# A minibinder against a Fusobacterium LUD domain-containing protein

The starting design is a 63-residue minibinder that lays its first strand along a strand of the target, a LUD domain-containing protein from Fusobacterium. All structures and binding effects described here are computed, not measured.

Target sequence: MDKNILWYKNKRVEELSRILLNKEYLIYCVESLEEGKERIISLLNKDKTVALGDTWELNTEEFIERLKECKFFNYMEAGEKKEEIKRDSLTAEIAILEGEFITEDGQIVMVGDYNTSSALFGAENIIILLSENKIVKNLDIALDRVEKLKKYYKLKNEKLGNLNDGLSIGVIENGRKFNKRITLIFTLEDTGL

Starting design: EEPWFIKAAEPAEEDGEKYAVLLYGRYNEETDEYEYKIVMVDTDGEVFYVSDGEEEEAEDFLQ

A model of the two together, with the target as the first chain:
């Protein structure tokens, strides 16, 4: 990626980080998706339970194998027990999720029944991967984008085996729940749509 | 001079006073070393601390 574009995208994340001081998010900014994956792994502890949400970029064989070094709820390989293990994973000590949007006011938009349940209440601590291109001006714009991406979300659910997902939309207003619950990892490399 | 990049931002609190800690980094081509700077800002966005800021404290600070 061009060095000037990287700097411009980094400045957008910097500005957001300063505006979000009162939202109490822990924020990391990395250049690439691969660096983002490395940052996620560095935040894990092999003695803690870990869940991976309904993700697109992170749902790779390589990344999942690294999660197995922790107490990972591996519902992807659970066969008939997939739904049981996935439901149990909602209370993991650490959940790894992908965010759909973040507003310039610090509102995080999640899509999908699992992702919203985990993010809003389930997991004790969450790590949310977001690319810089997911920063949008406000919630109205974010929700309009979600509506226009319904086909994409349905396709993702089919590929993940989530045939009955209601495409719930959740909005996280801030990270104040407890103990710096929410960690955001911004990639300057574009991800998703 | 090379521009500073934001690498991390952490919420912090001391004696009931809330603030944020910002970690900046850049690569110095002259020394072939990565440089770090820590900046602390209050809830009004005003800077009240800047480190001369160095690699070991940066990594420990955010872990």
């Amino acid at each position: 990626m061009d060095k000037n574009i990287l700097w411009y995208k980094n400045k957008r994340v910097e500005e957001l980080s300063r505006i979000l001081l009162n939202k109490e998010y822990l924020i990391y900014c990395v250049e690439s998706l691969e660096e983002g994956k490395e940052r996620i792994i560095s935040l894990l502890n092999k003695d803690k339970t870990v869940a991976l949400g309904d993700t697109w970029e992170l749902n790779t064989e390589e990344f999942i194998e690294r999660l197995k070094e922790c107490k990972f709820f591996n519902y992807m390989e659970a066969g008939e027990k997939k739904e049981e293990i996935k439901r149990d994973s909602l209370t993991a000590e650490i959940a790894i999720l992908e965010g759909e949007f973040i507003t310039e006011d610090g509102q995080i938009v999640m899509v999908g029944d699992y992702n919203t349940s985990s993010a809003l209440f389930g997991a004790e601590n969450i790590i949310i991967l977001l690319s810089e291109n997911k920063i949008v001006k406000n919630l109205d714009i974010a929700l309009d984008r979600v509506e226009k991406l319904k086909k994409y979300y349905k396709l993702k659910n089919e590929k993940l085996g989530n045939l009955n997902d209601g495409l719930s939309i959740g909005v996280i207003e801030n990270g104040r729940k407890f103990n710096k619950r929410i960690t955001l990892i911004f990639t300057l490399e574009d991800t998703g749509l | 001079e090379e521009p500073w990049f934001i690498k991390a931002a952490e919420p912090a609190e001391e004696d009931g006073e809330k603030y944020a800690v910002l970690l900046y980094g850049r690569y110095n081509e002259e020394t072939d070393e990565y440089e770090y700077k820590i900046v602390m800002v209050d809830t009004d966005g005003e800077v009240f601390y800047v480190s001369d800021g160095e690699e070991e404290e940066a990594e420990d600070f955010l872990q």

Binder Lys7 and Ala9 form backbone hydrogen bonds with target Cys29 and Ile27, respectively. The binder's sheet also rests against a target helix, with Phe5, Ile6, Ala20 and Tyr24 meeting the stretch from target Leu6 to Leu21. From the binder's own helix, Leu62 reaches target Tyr28.

Each candidate is made by mutating the parent, the best binder up to that point.

## 1. Ala20His

Ala20His is predicted to be favorable for binding the target. On the binder's second strand, alanine touches only target Leu21. Histidine keeps that contact and extends to target Asn22, packing against it and forming a hydrogen bond. Binder Ala9 also gains target Leu21, though some other first-strand packing is lost. The polar ring probably suits a spot where a hydrophobic side chain adjoins an amide. This candidate becomes the parent.

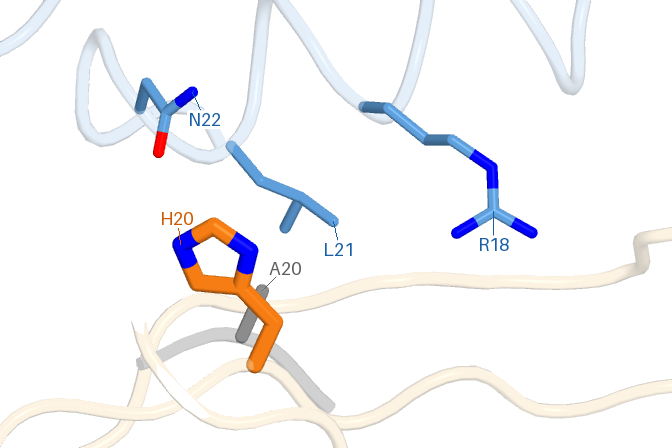
Ala20His, with the old side chain in gray, the new one in orange, and target Arg18, Leu21 and Asn22 in blue. In every panel, a dashed line is a polar contact in that particular model; some don't hold up in repeat predictions, and the text doesn't count them.

## 2. Phe5Met, Val41Lys and Thr43Val

When Phe5Met, Val41Lys and Thr43Val are introduced into the parent, predicted binding improves. On the first strand, Met5 keeps phenylalanine's contact with target Asn10 but gives up target Leu6 and Trp7. On the third, Lys41 grazes target Glu14, where the parent's valine has no stable partner. Loop residue 43, previously unengaged, gains a backbone hydrogen bond to target Asn22, and binder His20 shifts its packing from there to target Arg18. The new bond may help, but no single mutation can be credited. All three are carried forward.

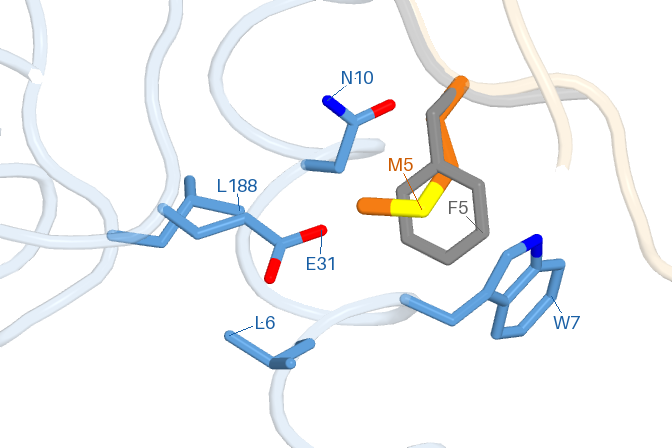
Phe5Met with target Leu6, Trp7, Asn10, Glu31 and Leu188.

## 3. Ile6Thr, Glu10Phe and Leu62Arg

The combination of Ile6Thr, Glu10Phe and Leu62Arg is a predicted loser by a wide margin. Thr6 keeps isoleucine's contacts and adds a hydrogen bond to target Glu14. Phe10 trades a salt bridge with target Lys180 for packing on target Leu26 and Tyr28, while Arg62 loses leucine's faint contact with that tyrosine. The binder shifts, and its Glu29 parts from target Lys3. The added contacts apparently cannot make up for the disturbance, and the parent stays.

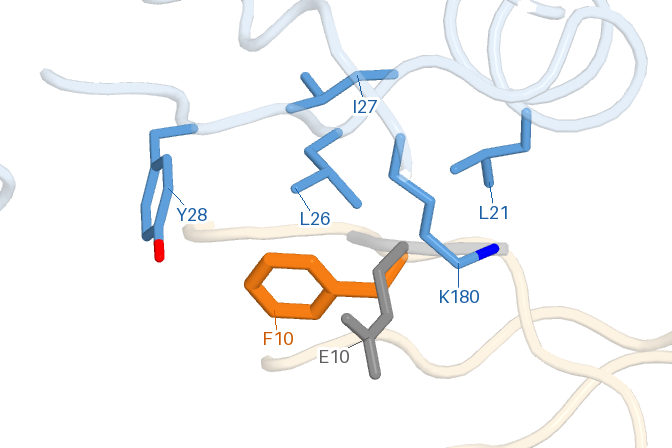
Glu10Phe with target Leu21, Leu26, Ile27, Tyr28 and Lys180.

## 4. Ala9Phe, Pro11Arg and His20Leu

For Ala9Phe, Pro11Arg and His20Leu together, the prediction is unfavorable. Phe9 keeps the strand pairing and reaches across the target helix from Val13 to Leu20. Arg11 adds a salt bridge to target Glu24, which proline only rests against, while binder Lys18 loses its own bridge there. Leu20 cannot make histidine's hydrogen bond to target Asn22, and binder Val43 lets go of that residue too. These polar losses may outweigh the extra packing. The set is dropped.

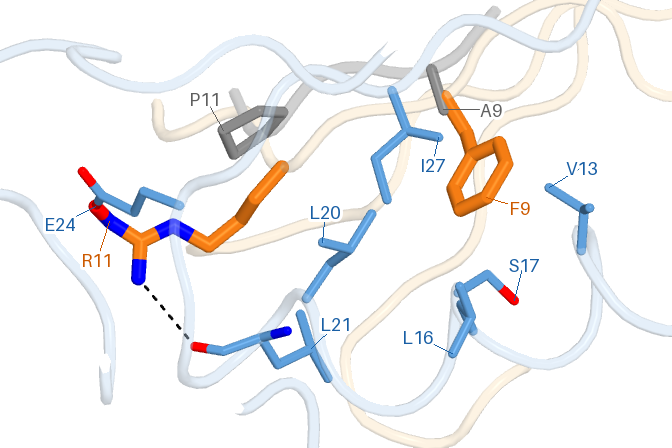
Ala9Phe and Pro11Arg with target Val13, Leu16, Ser17, Leu20, Leu21, Glu24 and Ile27.

## 5. Lys7Leu and Glu10Lys

With Lys7Leu and Glu10Lys in the parent's first strand, modelled binding improves. Leu7 makes the same backbone bond to target Cys29 as lysine. Lys10 gives up the salt bridge with target Lys180 and only brushes target Leu21, Leu26 and Tyr28. Elsewhere, binder Pro11 gains packing on target Leu26 and binder Leu62 a backbone hydrogen bond to target Tyr28, while binder Glu29 loses target Lys3. The benefit may therefore be indirect, through better seating of other residues. Both mutations enter the parent.

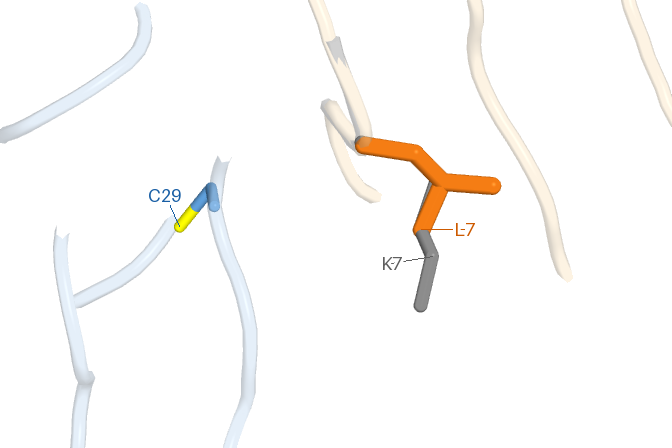
Lys7Leu beside target Cys29.

## 6. Leu7Gly, Lys18His and Phe61Trp

Leu7Gly, Lys18His and Phe61Trp together lose heavily in predicted binding. Gly7 no longer pairs with target Cys29, His18 loses the salt bridge to target Glu24, and Trp61 lacks phenylalanine's light contact with target Tyr28. The binder moves, rearranging its N-terminal contacts. Glycine's flexibility plausibly loosens the pairing strand, although the other mutations may contribute. None is kept.

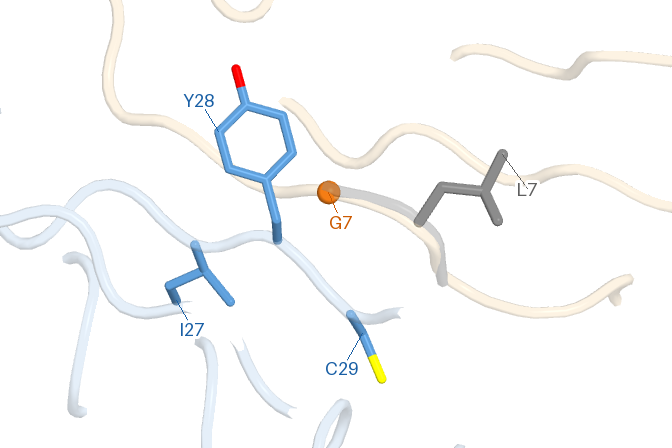
Leu7Gly with target Ile27, Tyr28 and Cys29.

## 7. Leu7Trp

Leu7Trp has essentially no predicted effect on binding. Tryptophan preserves the backbone bond to target Cys29 and adds nothing new. This position seems to work through its main chain, leaving room for a bulky side chain without rewarding it. The parent retains Leu7.

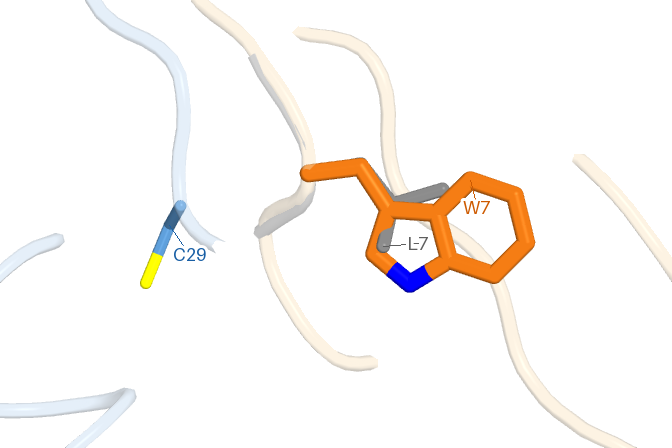
Leu7Trp beside target Cys29.

## 8. Leu7Phe, Ala9Pro and Val43Leu

When Leu7Phe, Ala9Pro and Val43Leu are introduced, predicted binding is greatly weakened. The candidate cannot be placed reliably, so the fate of the parent's bonds to target Cys29, Ile27 and Asn22 is unknown. Proline is the likeliest cause, since it lacks an amide hydrogen and fits poorly within a paired strand, but it is not tested alone. The parent is unchanged.

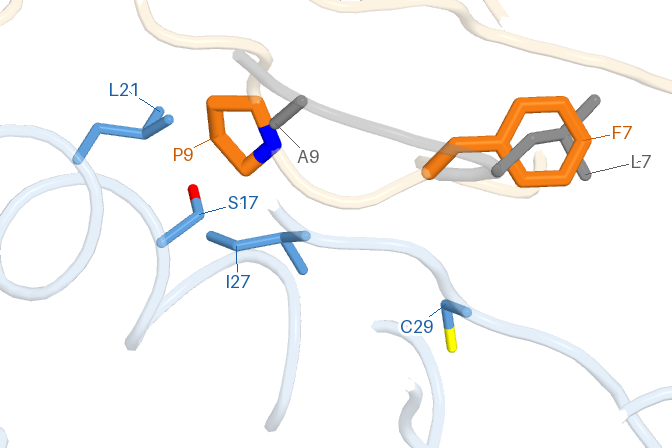
Ala9Pro and Leu7Phe, laid onto the parent's pose, with target Ser17, Leu21, Ile27 and Cys29.

## 9. Ala9Met, Lys10Tyr and Gln63Tyr

The set of Ala9Met, Lys10Tyr and Gln63Tyr counts as a predicted loser. Met9 keeps alanine's contacts and adds target Ser17, while Tyr10, like lysine, only skims the surface. At the binder's C-terminus, Tyr63 packs against target Arg39 and Ser42, replacing faint contacts with target Tyr28 and Leu43. The contacts do not explain the decline, though crowding at position 9 is possible. The parent stays.

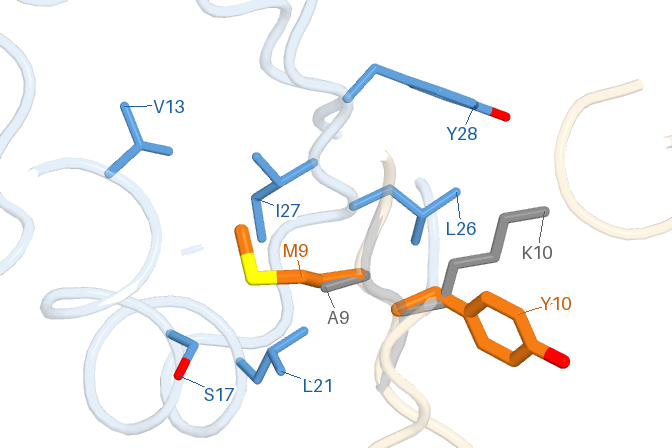
Ala9Met and Lys10Tyr with target Val13, Ser17, Leu21, Leu26, Ile27 and Tyr28.

## 10. Lys10Phe, Val43Ile and Leu62Ile

Lys10Phe, Val43Ile and Leu62Ile are computed to be unfavorable as a group. Phe10 settles onto target Leu26 and Tyr28, which lysine hardly reaches, and Ile43 adds a backbone bond to target Arg18. Residue 62 leaves target Tyr28 and Arg39 for target Lys180, and binder Glu59 and Glu55 pick up the abandoned partners. This rearrangement of the binder helix's contacts may be a poor exchange for leucine's fit. The mutations are not kept.

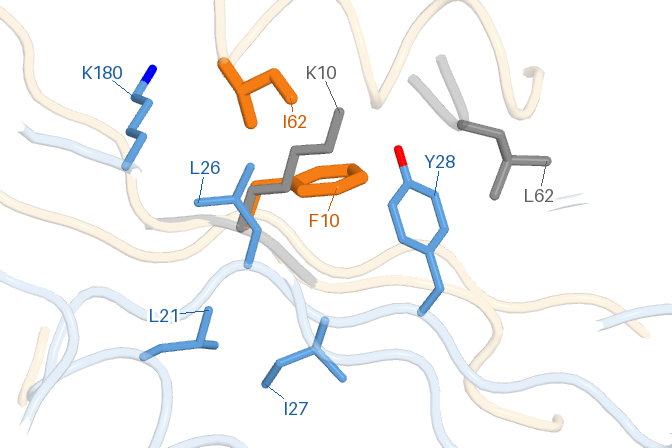
Leu62Ile and Lys10Phe, with the parent laid onto the new pose, near target Leu21, Leu26, Ile27, Tyr28 and Lys180.

## 11. His20Tyr and Leu62Phe

Introducing His20Tyr and Leu62Phe weakens predicted binding. Tyr20 lies against target Leu21 and Asn22, but both it and binder Val43 lack the parent's hydrogen bonds to that asparagine. Phe62 packs along target Leu26 to Tyr28, without leucine's backbone bonds to target Tyr28 and Arg39. Both sites trade hydrogen bonds for aromatic packing, and either could be responsible. The parent stands.

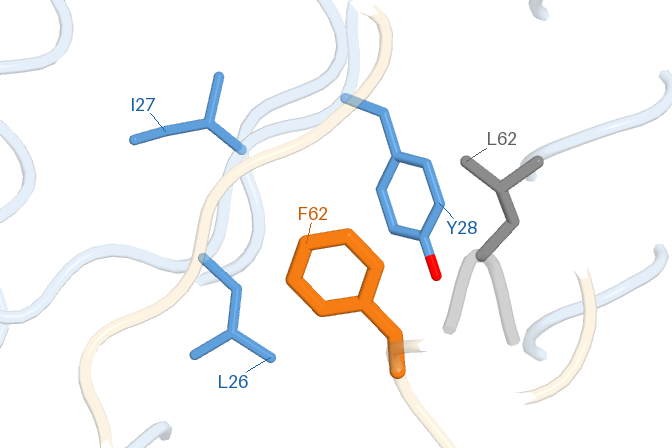
Leu62Phe, with the parent laid onto the new pose, near target Leu26, Ile27 and Tyr28.

## 12. Ala9Glu

Ala9Glu alone is a heavy loser for predicted binding. Alanine tucks against target Leu21 and Ile27 while its backbone pairs with the latter. With glutamate, no dependable bound arrangement emerges. A longer, charged side chain is probably costly to bury in this hydrophobic spot. Ala9 stays.

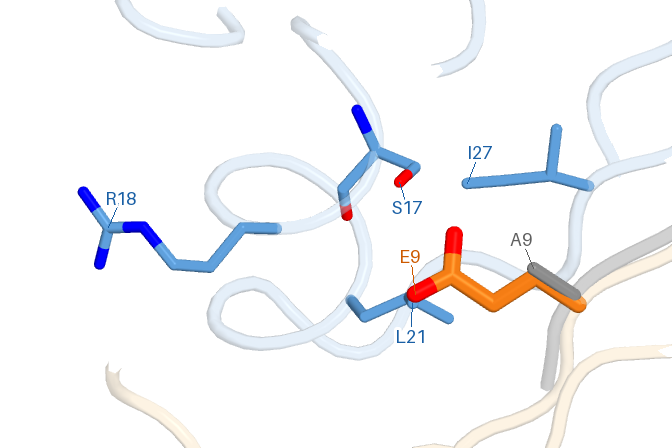
Ala9Glu, laid onto the parent's pose, with target Ser17, Arg18, Leu21 and Ile27.

## 13. Val43Asn

For Val43Asn, the prediction is no appreciable effect. Asparagine keeps the loop's backbone hydrogen bond to target Asn22 and adds packing against it. A main-chain bond can survive a swap from nonpolar to polar, which may explain the tolerance. The parent keeps Val43.

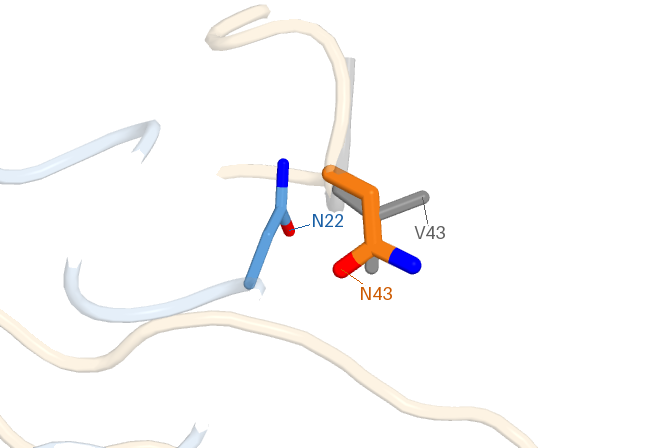
Val43Asn beside target Asn22.

## 14. Phe61Tyr

When Phe61Tyr is introduced into the parent's helix, computed binding weakens. Phenylalanine only grazes target Tyr28, and tyrosine makes no lasting contact. The neighboring binder Leu62, however, loses its hydrogen bond to target Tyr28 and its packing on target Tyr28 and Arg39. The added hydroxyl may alter how the helix sits, and so act through that neighbor. Phe61 is retained.

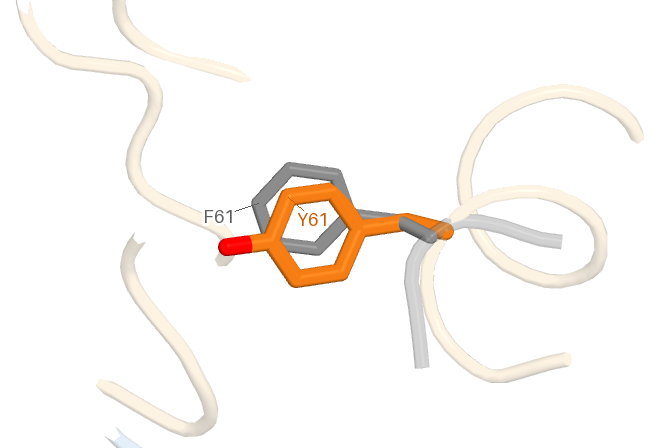
Phe61Tyr, with no target residue near enough to be drawn.

## 15. Glu2Asn, Met5Gln and Asp44Lys

Glu2Asn, Met5Gln and Asp44Lys together rate as neutral for predicted binding. Asn2 loses the salt bridge to target Lys3 but stays against target Trp7. Gln5 covers target Trp7 and Asn10 as the parent's methionine does, and loop residue 44 only brushes target Arg18 with either charge. These positions appear permissive, although opposing effects could cancel. The set is not adopted.

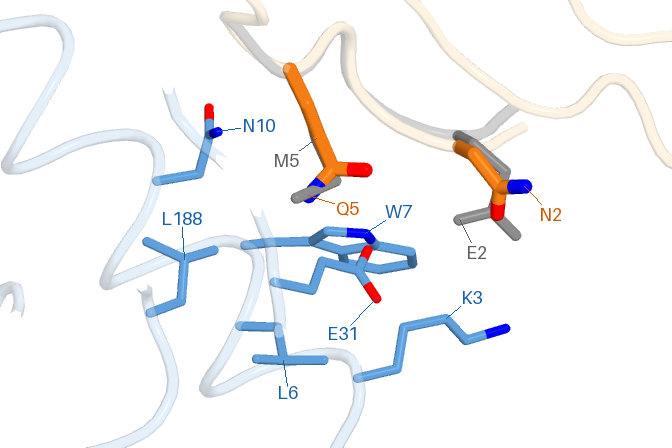
Met5Gln and Glu2Asn with target Lys3, Leu6, Trp7, Asn10, Glu31 and Leu188.

## 16. Glu2Ile

Glu2Ile shows essentially no effect on modelled binding. In the N-terminal loop, isoleucine loses both the salt bridge to target Lys3 and the packing on target Trp7, which suggests that these peripheral contacts contribute little. The parent keeps Glu2.

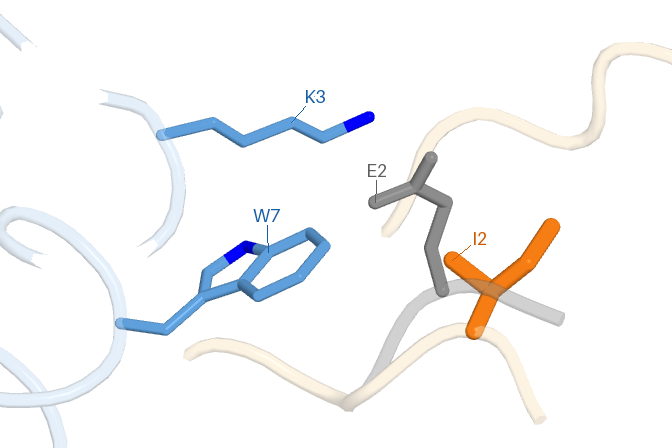
Glu2Ile with target Lys3 and Trp7.

## 17. Glu2Ile, Ala9Ile and Leu22Tyr

With Glu2Ile, Ala9Ile and Leu22Tyr in the parent, predicted binding falls sharply. Ile2 again disengages, and Ile9 adds target Ser17 to alanine's contacts. On the second strand, Tyr22 skims target Glu14, Arg18 and Leu21 instead of Ser17. Binder His20 loses target Arg18 and Asn22, and binder Pro11 loses target Glu24, although binder Lys10 and Glu29 gain contacts. Since Glu2Ile is neutral alone, added bulk at binder position 9 or 22 is the likelier cause, perhaps by lifting the sheet off the target helix. The parent stays.

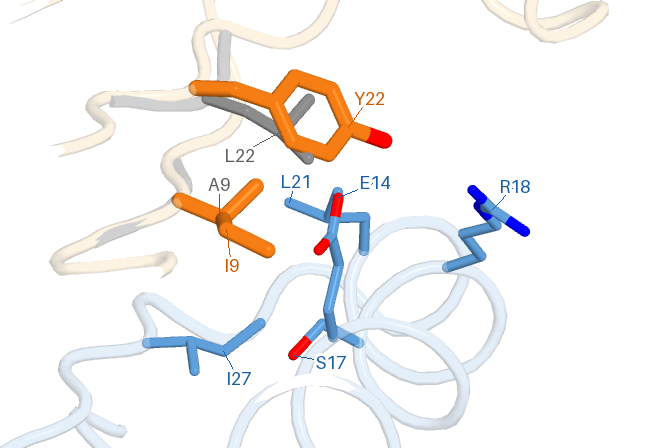
Ala9Ile and Leu22Tyr with target Glu14, Ser17, Arg18, Leu21 and Ile27.

## 18. Ile6Leu

Ile6Leu is best called neutral for predicted binding. Leucine reproduces this first-strand residue's backbone hydrogen bond to target Asn10 and its packing on target Glu14, so the change in branching seems unimportant. Ile6 is retained.

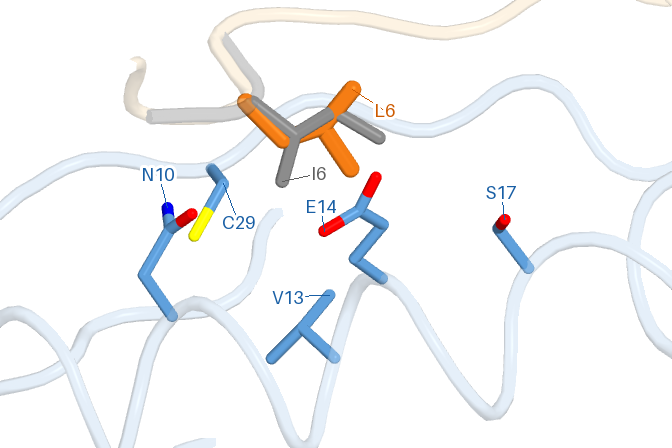
Ile6Leu with target Asn10, Val13, Glu14, Ser17 and Cys29.

## The best design

Candidate 5 is the best overall, carrying Phe5Met, Lys7Leu, Glu10Lys, Ala20His, Val41Lys and Thr43Val. It is predicted to bind far better than the starting design, and its interface is modelled with confidence.

Final sequence: EEPWMILAAKPAEEDGEKYHVLLYGRYNEETDEYEYKIVMKDVDGEVFYVSDGEEEEAEDFLQ

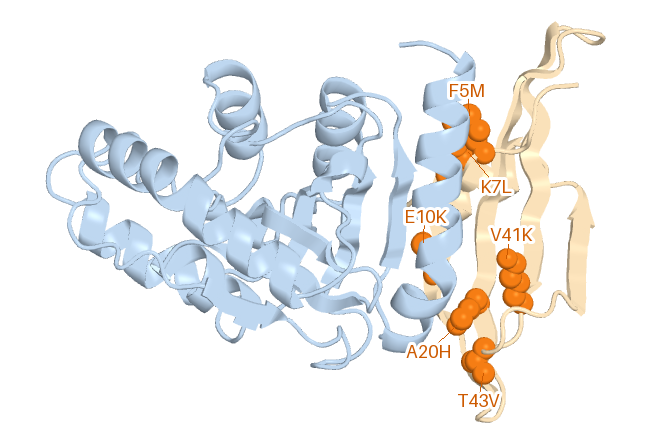
The final complex, with the target in pale blue, the binder in pale orange and the side chains that differ from the start as orange spheres.

## What this target wants from a binder

The predictions favor an intact strand that pairs through binder positions 7 and 9 with target Cys29 and Ile27. Position 7 accepts leucine or tryptophan, while position 9 does best with alanine against target Leu21 and Ile27. Glutamate there is highly unfavorable alone, and every combination placing a larger hydrophobic residue there also loses. Glycine at 7 and proline at 9 appear only in far poorer candidates.

Along the target helix, the predictions favor histidine at binder position 20, the only mutation that improves a design on its own. It combines packing on target Leu21 with a hydrogen bond to target Asn22, which the backbone of binder residue 43 also engages. Candidates with leucine or tyrosine at 20 lose both bonds and fare worse, though other mutations accompany them. The best design also keeps binder Pro11 and Lys18 at target Glu24, and binder Tyr24 and an aliphatic residue 6 at target Glu14.

In the binder helix, the favored pair is Leu62, against target Tyr28 and Arg39, and Phe61, where even an added hydroxyl hurts. Binder positions 2 and 43 tolerate substitution, and probably 5 and 44 do too. Overall, the predictions favor preserving the strand pairing and these anchors, and avoiding bulk that gains packing at their expense.